# Fitting a minibinder to a 2'-5' RNA ligase superfamily protein

How can one small protein complement charged side chains, nonpolar patches and exposed backbone all at once? That is the problem posed by this site on a 2'-5' RNA ligase superfamily protein from Microbacterium.

Target sequence: MPSSSSPDRYCVVALLASMEVGDRVDRRVWPAHVTLASNFCTEASVADLVEILREVPADQPVTFRVGGTAMFGQQQDIAVRLVESSRADHLHGVLVDRLHQLPGFAADEPAFWGEGFRAHLTLGPVVDAAEGEILRSTRIGIARIDGAEAELVAALEIG

Starting 91-residue minibinder: SMADDFRRFDQFFRLLRRQLRGMSPEKRRRQREQHRHPGDDPQHDAVHAALKYMPDPDSSDEEFERARRAFRRELREVLRRHPGGHGHYHD

In silico complex, binder last:
Amino acid sequence: MPSSSSPDRYCVVALLASMEVGDRVDRRVWPAHVTLASNFCTEASVADLVEILREVPADQPVTFRVGGTAMFGQQQDIAVRLVESSRADHLHGVLVDRLHQLPGFAADEPAFWGEGFRAHLTLGPVVDAAEGEILRSTRIGIARIDGAEAELVAALEIG
Amino acid sequence: SMADDFRRFDQFFRLLRRQLRGMSPEKRRRQREQHRHPGDDPQHDAVHAALKYMPDPDSSDEEFERARRAFRRELREVLRRHPGGHGHYHD
Repeated sequence: MPSSSSPDRYCVVALLASMEVGDRVDRRVWPAHVTLASNFCTEASVADLVEILREVPADQPVTFRVGGTAMFGQQQDIAVRLVESSRADHLHGVLVDRLHQLPGFAADEPAFWGEGFRAHLTLGPVVDAAEGEILRSTRIGIARIDGAEAELVAALEIG
Repeated sequence: SMADDFRRFDQFFRLLRRQLRGMSPEKRRRQREQHRHPGDDPQHDAVHAALKYMPDPDSSDEEFERARRAFRRELREVLRRHPGGHGHYHD
């Protein structure tokens, strides 16, 4: 079937809270996660995205050290908690190389990709992370972004 | 719209139950304390209300549904206070 009027939008996240494939959530109250690939559109299928995810090294969890607050967004008005993770930086690089090859790929904010990638914690309302705390993710997810909703459409166990 | 917001925050109440069941009692207490006060936007007010009405994670489904009805009543008031509720998203 030919694609519809607009391609679907996705992001790739390291999950830090309970969320199951098929769960939908308002993006203002997302369960805690670290985004590995910021929002993008593509004409590729979820199955194609899953195949890219399987190329990601999956032998160990992704570990994050929680750092300080940074201001994001065009108006510098979105507070996030930066995290340190060389593994997340590496995974981002693998994803950049593969996702850019997808049909109809376009990043919503290209500045967040490649050298502009700064791993950060998007806190859900019920996950607290102190500076210096070590967080560990055992699941990488693909979320479909549909207006104000995010839906987890796939997940890969790691470690 | 207000109806879409109501549906989405109502769905959040169910998801929150699952997330709290996965937390230690200490982390649950911190979450309740952190959100003890309502805010100036629908997201903060909805989270405050959700944690206020959420029963103990071990509560029965019947108790949960009673709590959900109470949450839904307050949620309507939250959304009336925030007409046109624009939010900033960062995924």

All structures and binding effects here are computed, not measured. Each step makes one swap in the parent sequence, the best design so far, which stays the same unless a swap is carried forward.

## The faces of helices 1 and 2

Binder Phe9, in helix 1, rests against target Arg28 and Val29. What does Phe9→Asp do?

Result: The variant underperforms in silico, and its placement on the target is uncertain. A short, charged side chain probably cannot cover the nonpolar surface beneath the ring.

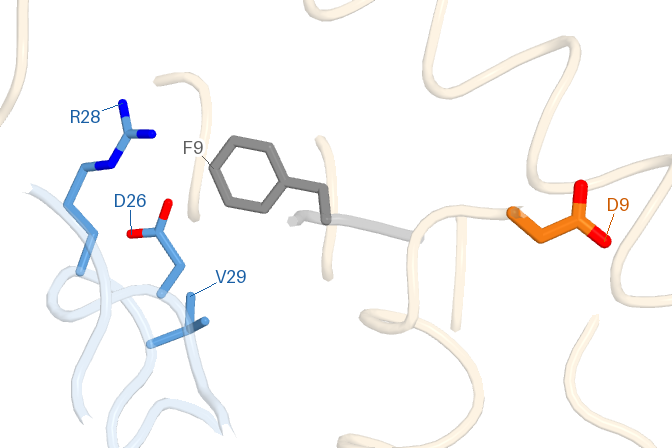
Phe9→Asp is laid onto the parent's pose near target Asp26, Arg28 and Val29, with the old side chain gray, the new one orange and target residues blue. Throughout, dashed lines are the polar contacts of just the one model drawn; the text follows the consensus of the predictions, so the two can differ.

How does Phe9→Met fare at the same contact with target Arg28 and Val29?

Result: The swap is predicted to be neutral, and Phe9 stays. Methionine lies against target Asp26 and Val29, suggesting that a long nonpolar chain can stand in for the ring.

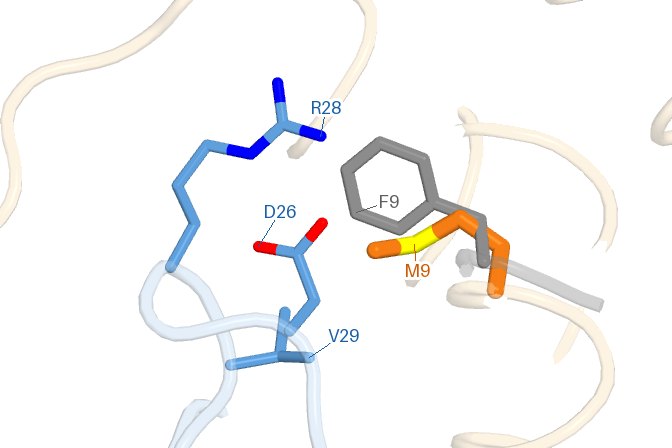
Phe9→Met is shown with target Asp26, Arg28 and Val29.

In helix 2, binder Gln31 touches target Val126 and Val127 and hydrogen-bonds to the Val126 backbone. What follows from Gln31→Leu?

Result: It outperforms the parent sequence by a wide margin in silico and is carried forward. Leucine touches only target Val126. Binder Phe12 shifts from target Pro125 to that valine, while binder Leu16 and Met23 leave it. Better nonpolar packing around the valine may outweigh the lost hydrogen bond.

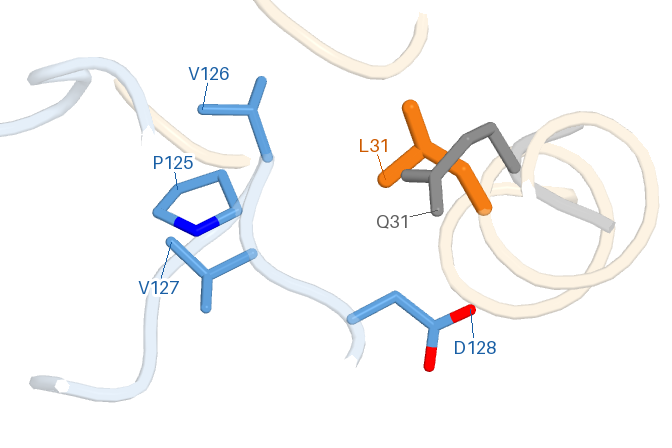
Gln31→Leu appears beside target Pro125, Val126, Val127 and Asp128.

Binder Gln19, in helix 1, sits against target Ala17 and Pro31. How does Gln19→Arg compare?

Result: The swap is predicted to be strongly deleterious, with no reliable bound arrangement. This nonpolar spot may not accommodate a longer, charged side chain.

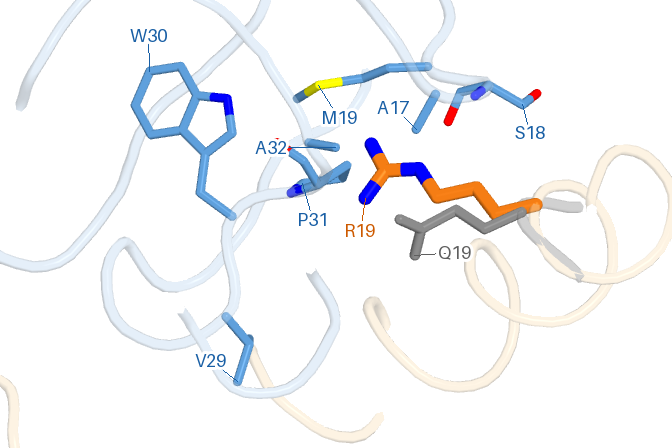
Gln19→Arg is overlaid on the parent's pose near target Ala17, Trp30 and Pro31.

Binder Arg8, also in helix 1, forms a salt bridge with target Asp26 and contacts Ala148 and Glu149, though it lies near the target's positive Arg28. What happens with Arg8→Asn?

Result: The variant underperforms badly in silico and cannot be placed with confidence. Asparagine presumably lacks the reach and charge to pair with target Asp26.

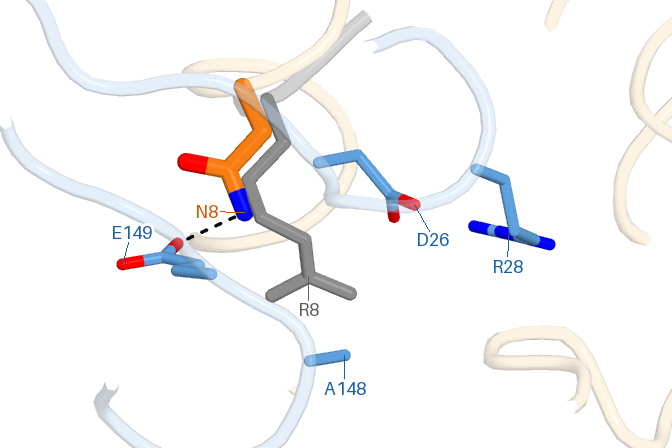
Arg8→Asn is drawn with target Asp26, Arg28, Ala148 and Glu149.

Binder Gln34, in helix 2, only grazes target Val127 and Asp128. What is the effect of Gln34→Arg?

Result: This swap is predicted to be beneficial and joins the parent sequence. Arginine forms a salt bridge with target Asp128 and a hydrogen bond to the backbone of target Pro125. Elsewhere, binder Leu15 trades target Asp23 for Pro31. The long side chain likely helps by reaching polar partners that glutamine misses.

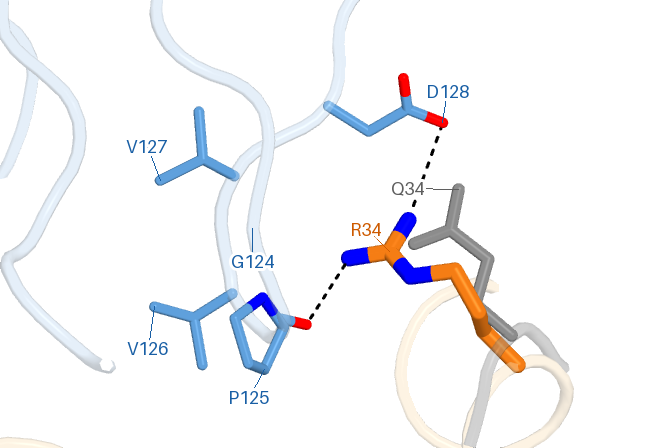
Gln34→Arg is shown along the target loop from Gly124 to Asp128.

## The tail and the contact with target Pro125

In the binder's C-terminal tail, His90 nestles among target Ile78, Phe112, His120 and Thr122, hydrogen-bonding to His120. Where does His90→Asn leave the design?

Result: It underperforms in silico. Asparagine keeps only Thr122 of those partners and adds a backbone-to-backbone hydrogen bond with target Arg27. Neighboring binder Asp91 loses target Trp30, His33 and Asn39, so the histidine ring may both fill its site and position the tail.

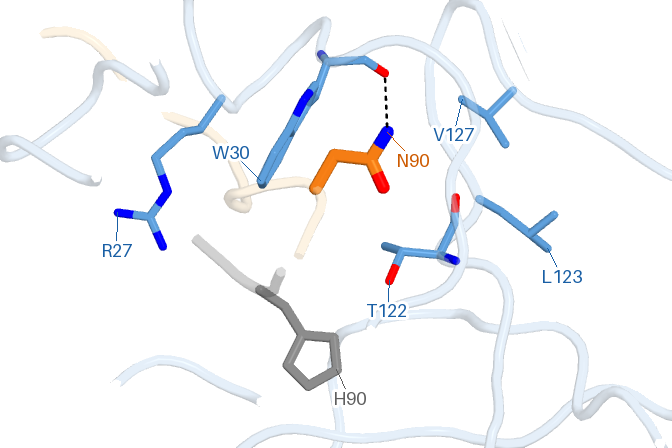
His90→Asn is shown with the old binder laid onto the new pose, near target Arg27, Trp30 and Thr122.

Binder His35, in helix 2, leans on target Pro125 and hydrogen-bonds to its backbone. What does a different ring do in His35→Tyr?

Result: A strongly deleterious effect is predicted. Tyrosine still touches the proline but loses the hydrogen bond. Binder Val47 leaves target Val126, and binder Leu15 moves from target Pro31 to Asp23. Histidine probably places a donor at a distance the larger ring cannot match.

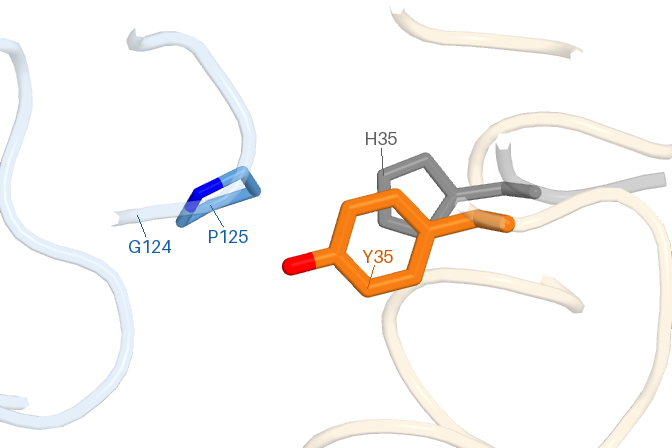
His35→Tyr appears beside target Gly124 and Pro125.

## Around target Asp26 and Arg28

Binder Asp5, in helix 1, makes a salt bridge with target Arg28 but sits near the like-charged target Asp26. How does Asp5→Gln shift the balance?

Result: The variant underperforms in silico. Glutamine hydrogen-bonds to target Arg28, but losing the salt bridge apparently costs more than relieving the repulsion gains.

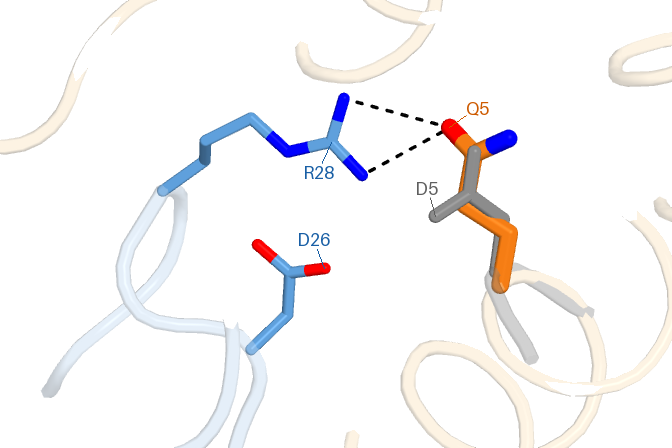
Asp5→Gln is drawn with target Asp26 and Arg28.

Binder Arg8 has the opposite arrangement, pairing with target Asp26 beside the like-charged target Arg28. What comes of Arg8→Met?

Result: The swap is predicted to be highly deleterious. Methionine touches target Asp26, Arg28 and Val29 without a salt bridge. Binder Gln11 gains a hydrogen bond to the target Asp26 backbone, while binder Phe9 loses target Asp26 and Arg28. Length without positive charge seems insufficient.

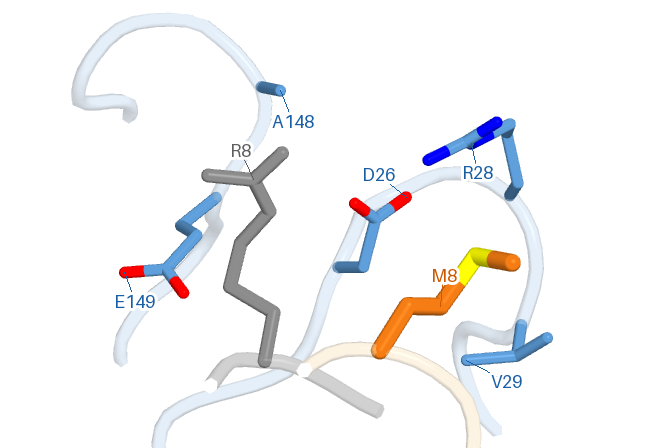
Arg8→Met is shown among target Asp26, Arg28, Val29, Ala148 and Glu149.

Binder Pro42, in helix 3, makes only glancing contact with target Arg28. What does Pro42→Val change?

Result: The variant outperforms the parent sequence in silico and replaces it. Valine hardly meets target Arg28 either, though binder His44 now touches target Pro125. Valine's own contacts do not explain the gain; removing proline may let the helix settle differently.

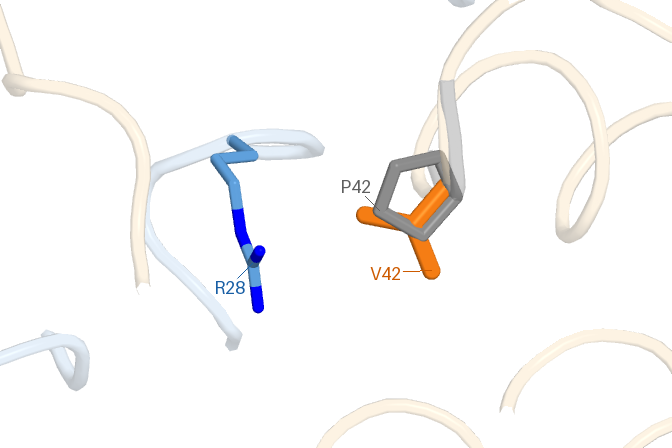
Pro42→Val appears with target Arg28.

Next door, binder Gln43 lies against target Arg28 and Pro125. How does Gln43→Ser fare?

Result: The prediction is neutral, so Gln43 remains. Serine only brushes target Arg28, Val29 and Pro125, and binder Arg34 loses its salt bridge with target Asp128. Neither that bridge nor glutamine's packing appears essential here.

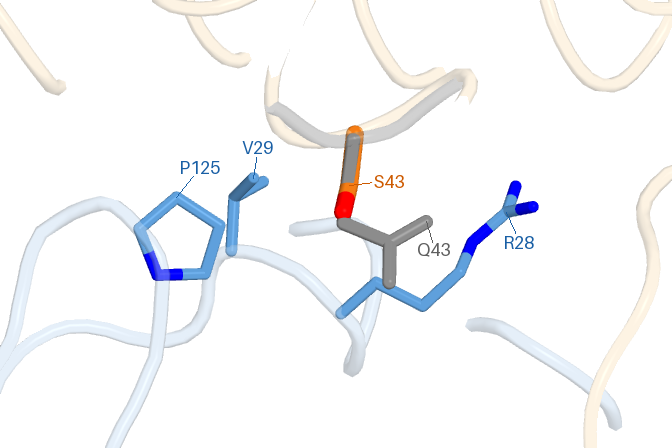
Gln43→Ser is drawn near target Arg28, Val29 and Pro125.

## The tail's tip and helix 1

Binder Asp91 forms a salt bridge with target Arg27 and touches target Trp30. It also hydrogen-bonds to target Asn39 and makes backbone hydrogen bonds with target His33 and Thr35. What happens with Asp91→Tyr?

Result: The swap is predicted to be deleterious. Tyrosine rests on target Ile78 and makes backbone hydrogen bonds with target Thr35 and Thr122. Binder His90 gains a backbone hydrogen bond with target Arg27 but loses its contact with Phe112 and its bond to His120. The small acid likely suits this polar network better.

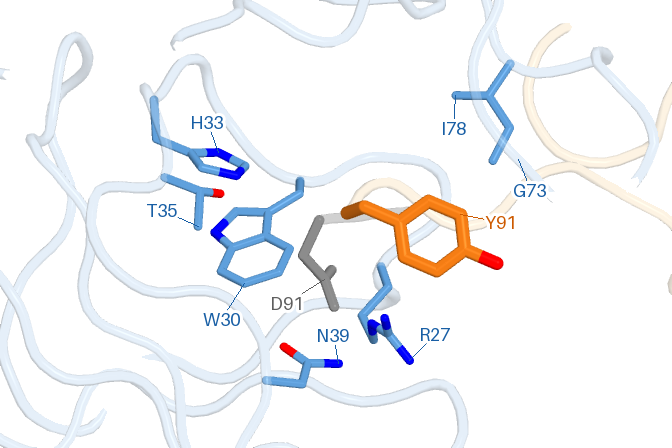
Asp91→Tyr is shown with target Arg27, Trp30, His33, Thr35, Asn39 and Ile78.

Binder Arg8 contacts the target's acidic Asp26 and Glu149, with target Arg28 nearby. What does reversing its charge with Arg8→Glu do?

Result: In silico, the variant underperforms severely and yields no dependable pose. Repulsion from the target's acids plausibly outweighs any attraction to its Arg28.

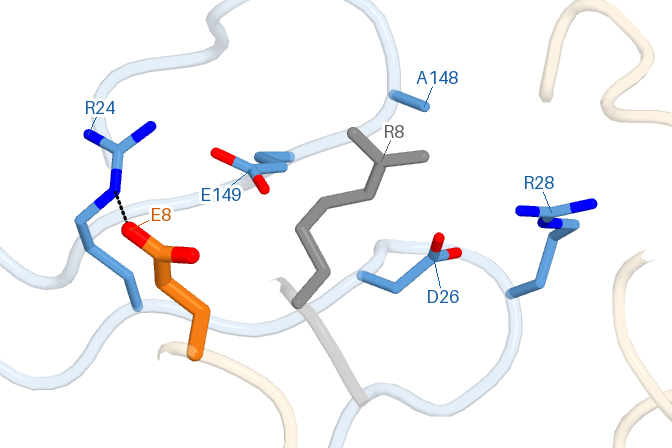
Arg8→Glu appears among target Arg24, Asp26, Arg28, Ala148 and Glu149.

Besides pairing with target Asp26, binder Arg8 lies across target Ala148 and Glu149. How does Arg8→Tyr compare?

Result: It is predicted to be strongly deleterious, and its contacts cannot be assigned reliably. Aromatic bulk seems no substitute for the salt bridge, consistent with the other swaps here.

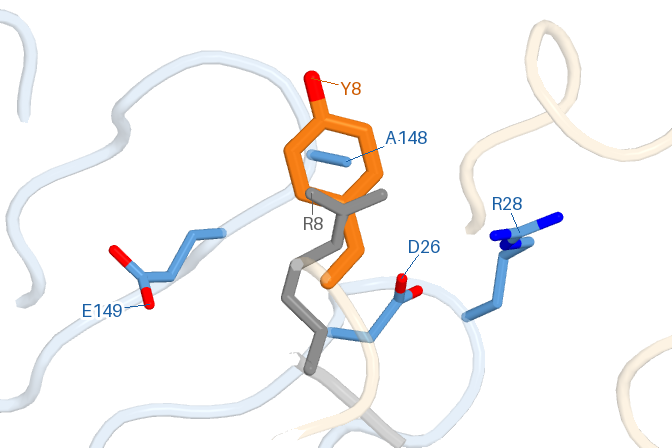
Arg8→Tyr is drawn with target Asp26, Arg28, Ala148 and Glu149.

In the current parent sequence, binder Phe9 covers target Asp26, Arg28 and Val29. What follows from Phe9→Val?

Result: The variant underperforms by a large margin in silico, with no trustworthy bound model. Since methionine is tolerated and aspartate is not, reach probably matters. Valine's low helix propensity may add to the cost.

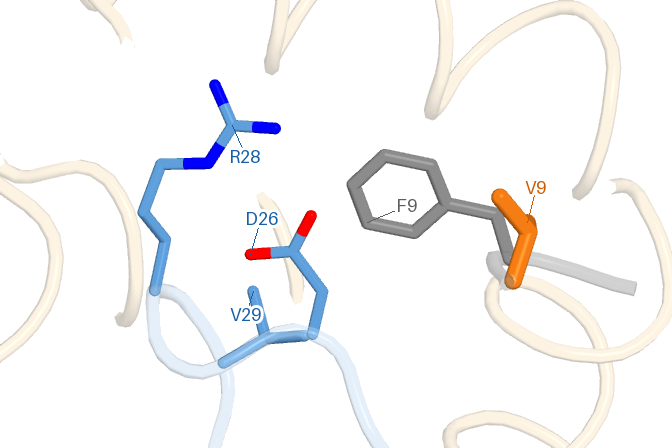
Phe9→Val is shown beside target Asp26, Arg28 and Val29.

## The whole interface

The best design carries Gln31→Leu/Gln34→Arg/Pro42→Val. It far outperforms the start in silico, and its interface is predicted with confidence.

Its sequence: SMADDFRRFDQFFRLLRRQLRGMSPEKRRRLRERHRHPGDDVQHDAVHAALKYMPDPDSSDEEFERARRAFRRELREVLRRHPGGHGHYHD

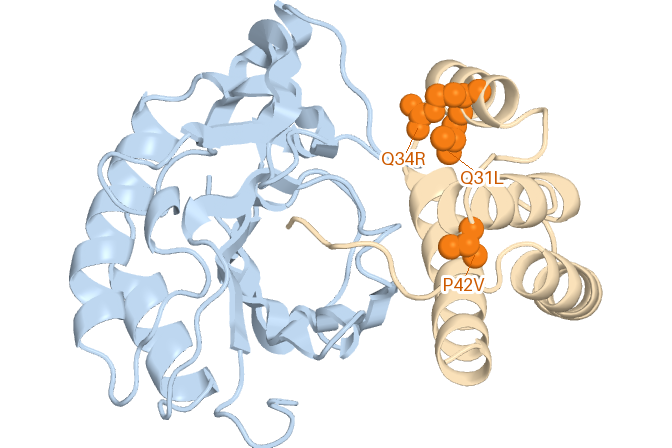
The whole complex shows the target in pale blue and the binder in pale orange, with the side chains from Gln31→Leu/Gln34→Arg/Pro42→Val as orange spheres.

On binder helix 1, the predictions favor complementary charges: Arg8 for target Asp26, and Asp5 for target Arg28. Binder position 9 needs a large nonpolar side chain, phenylalanine or methionine, over target Val29.

Along the target loop from Gly124 to Asp128, they favor nonpolar binder Leu31, together with binder Arg34 and His35 as hydrogen-bond donors to the loop's backbone. Leu31 has no clear target contact in the final model, so its benefit may be indirect. In binder helix 3, valine is preferred to proline at position 42, while position 43 accepts glutamine or serine. The tail does best with the His90 ring against target His120 and acidic Asp91 beside target Arg27.

The predictions argue against removing or reversing the charge at binder position 8, shortening position 9, and placing arginine at 19 or tyrosine at 35. They also disfavor neutralizing Asp5 and disturbing the tail with asparagine at 90 or tyrosine at 91.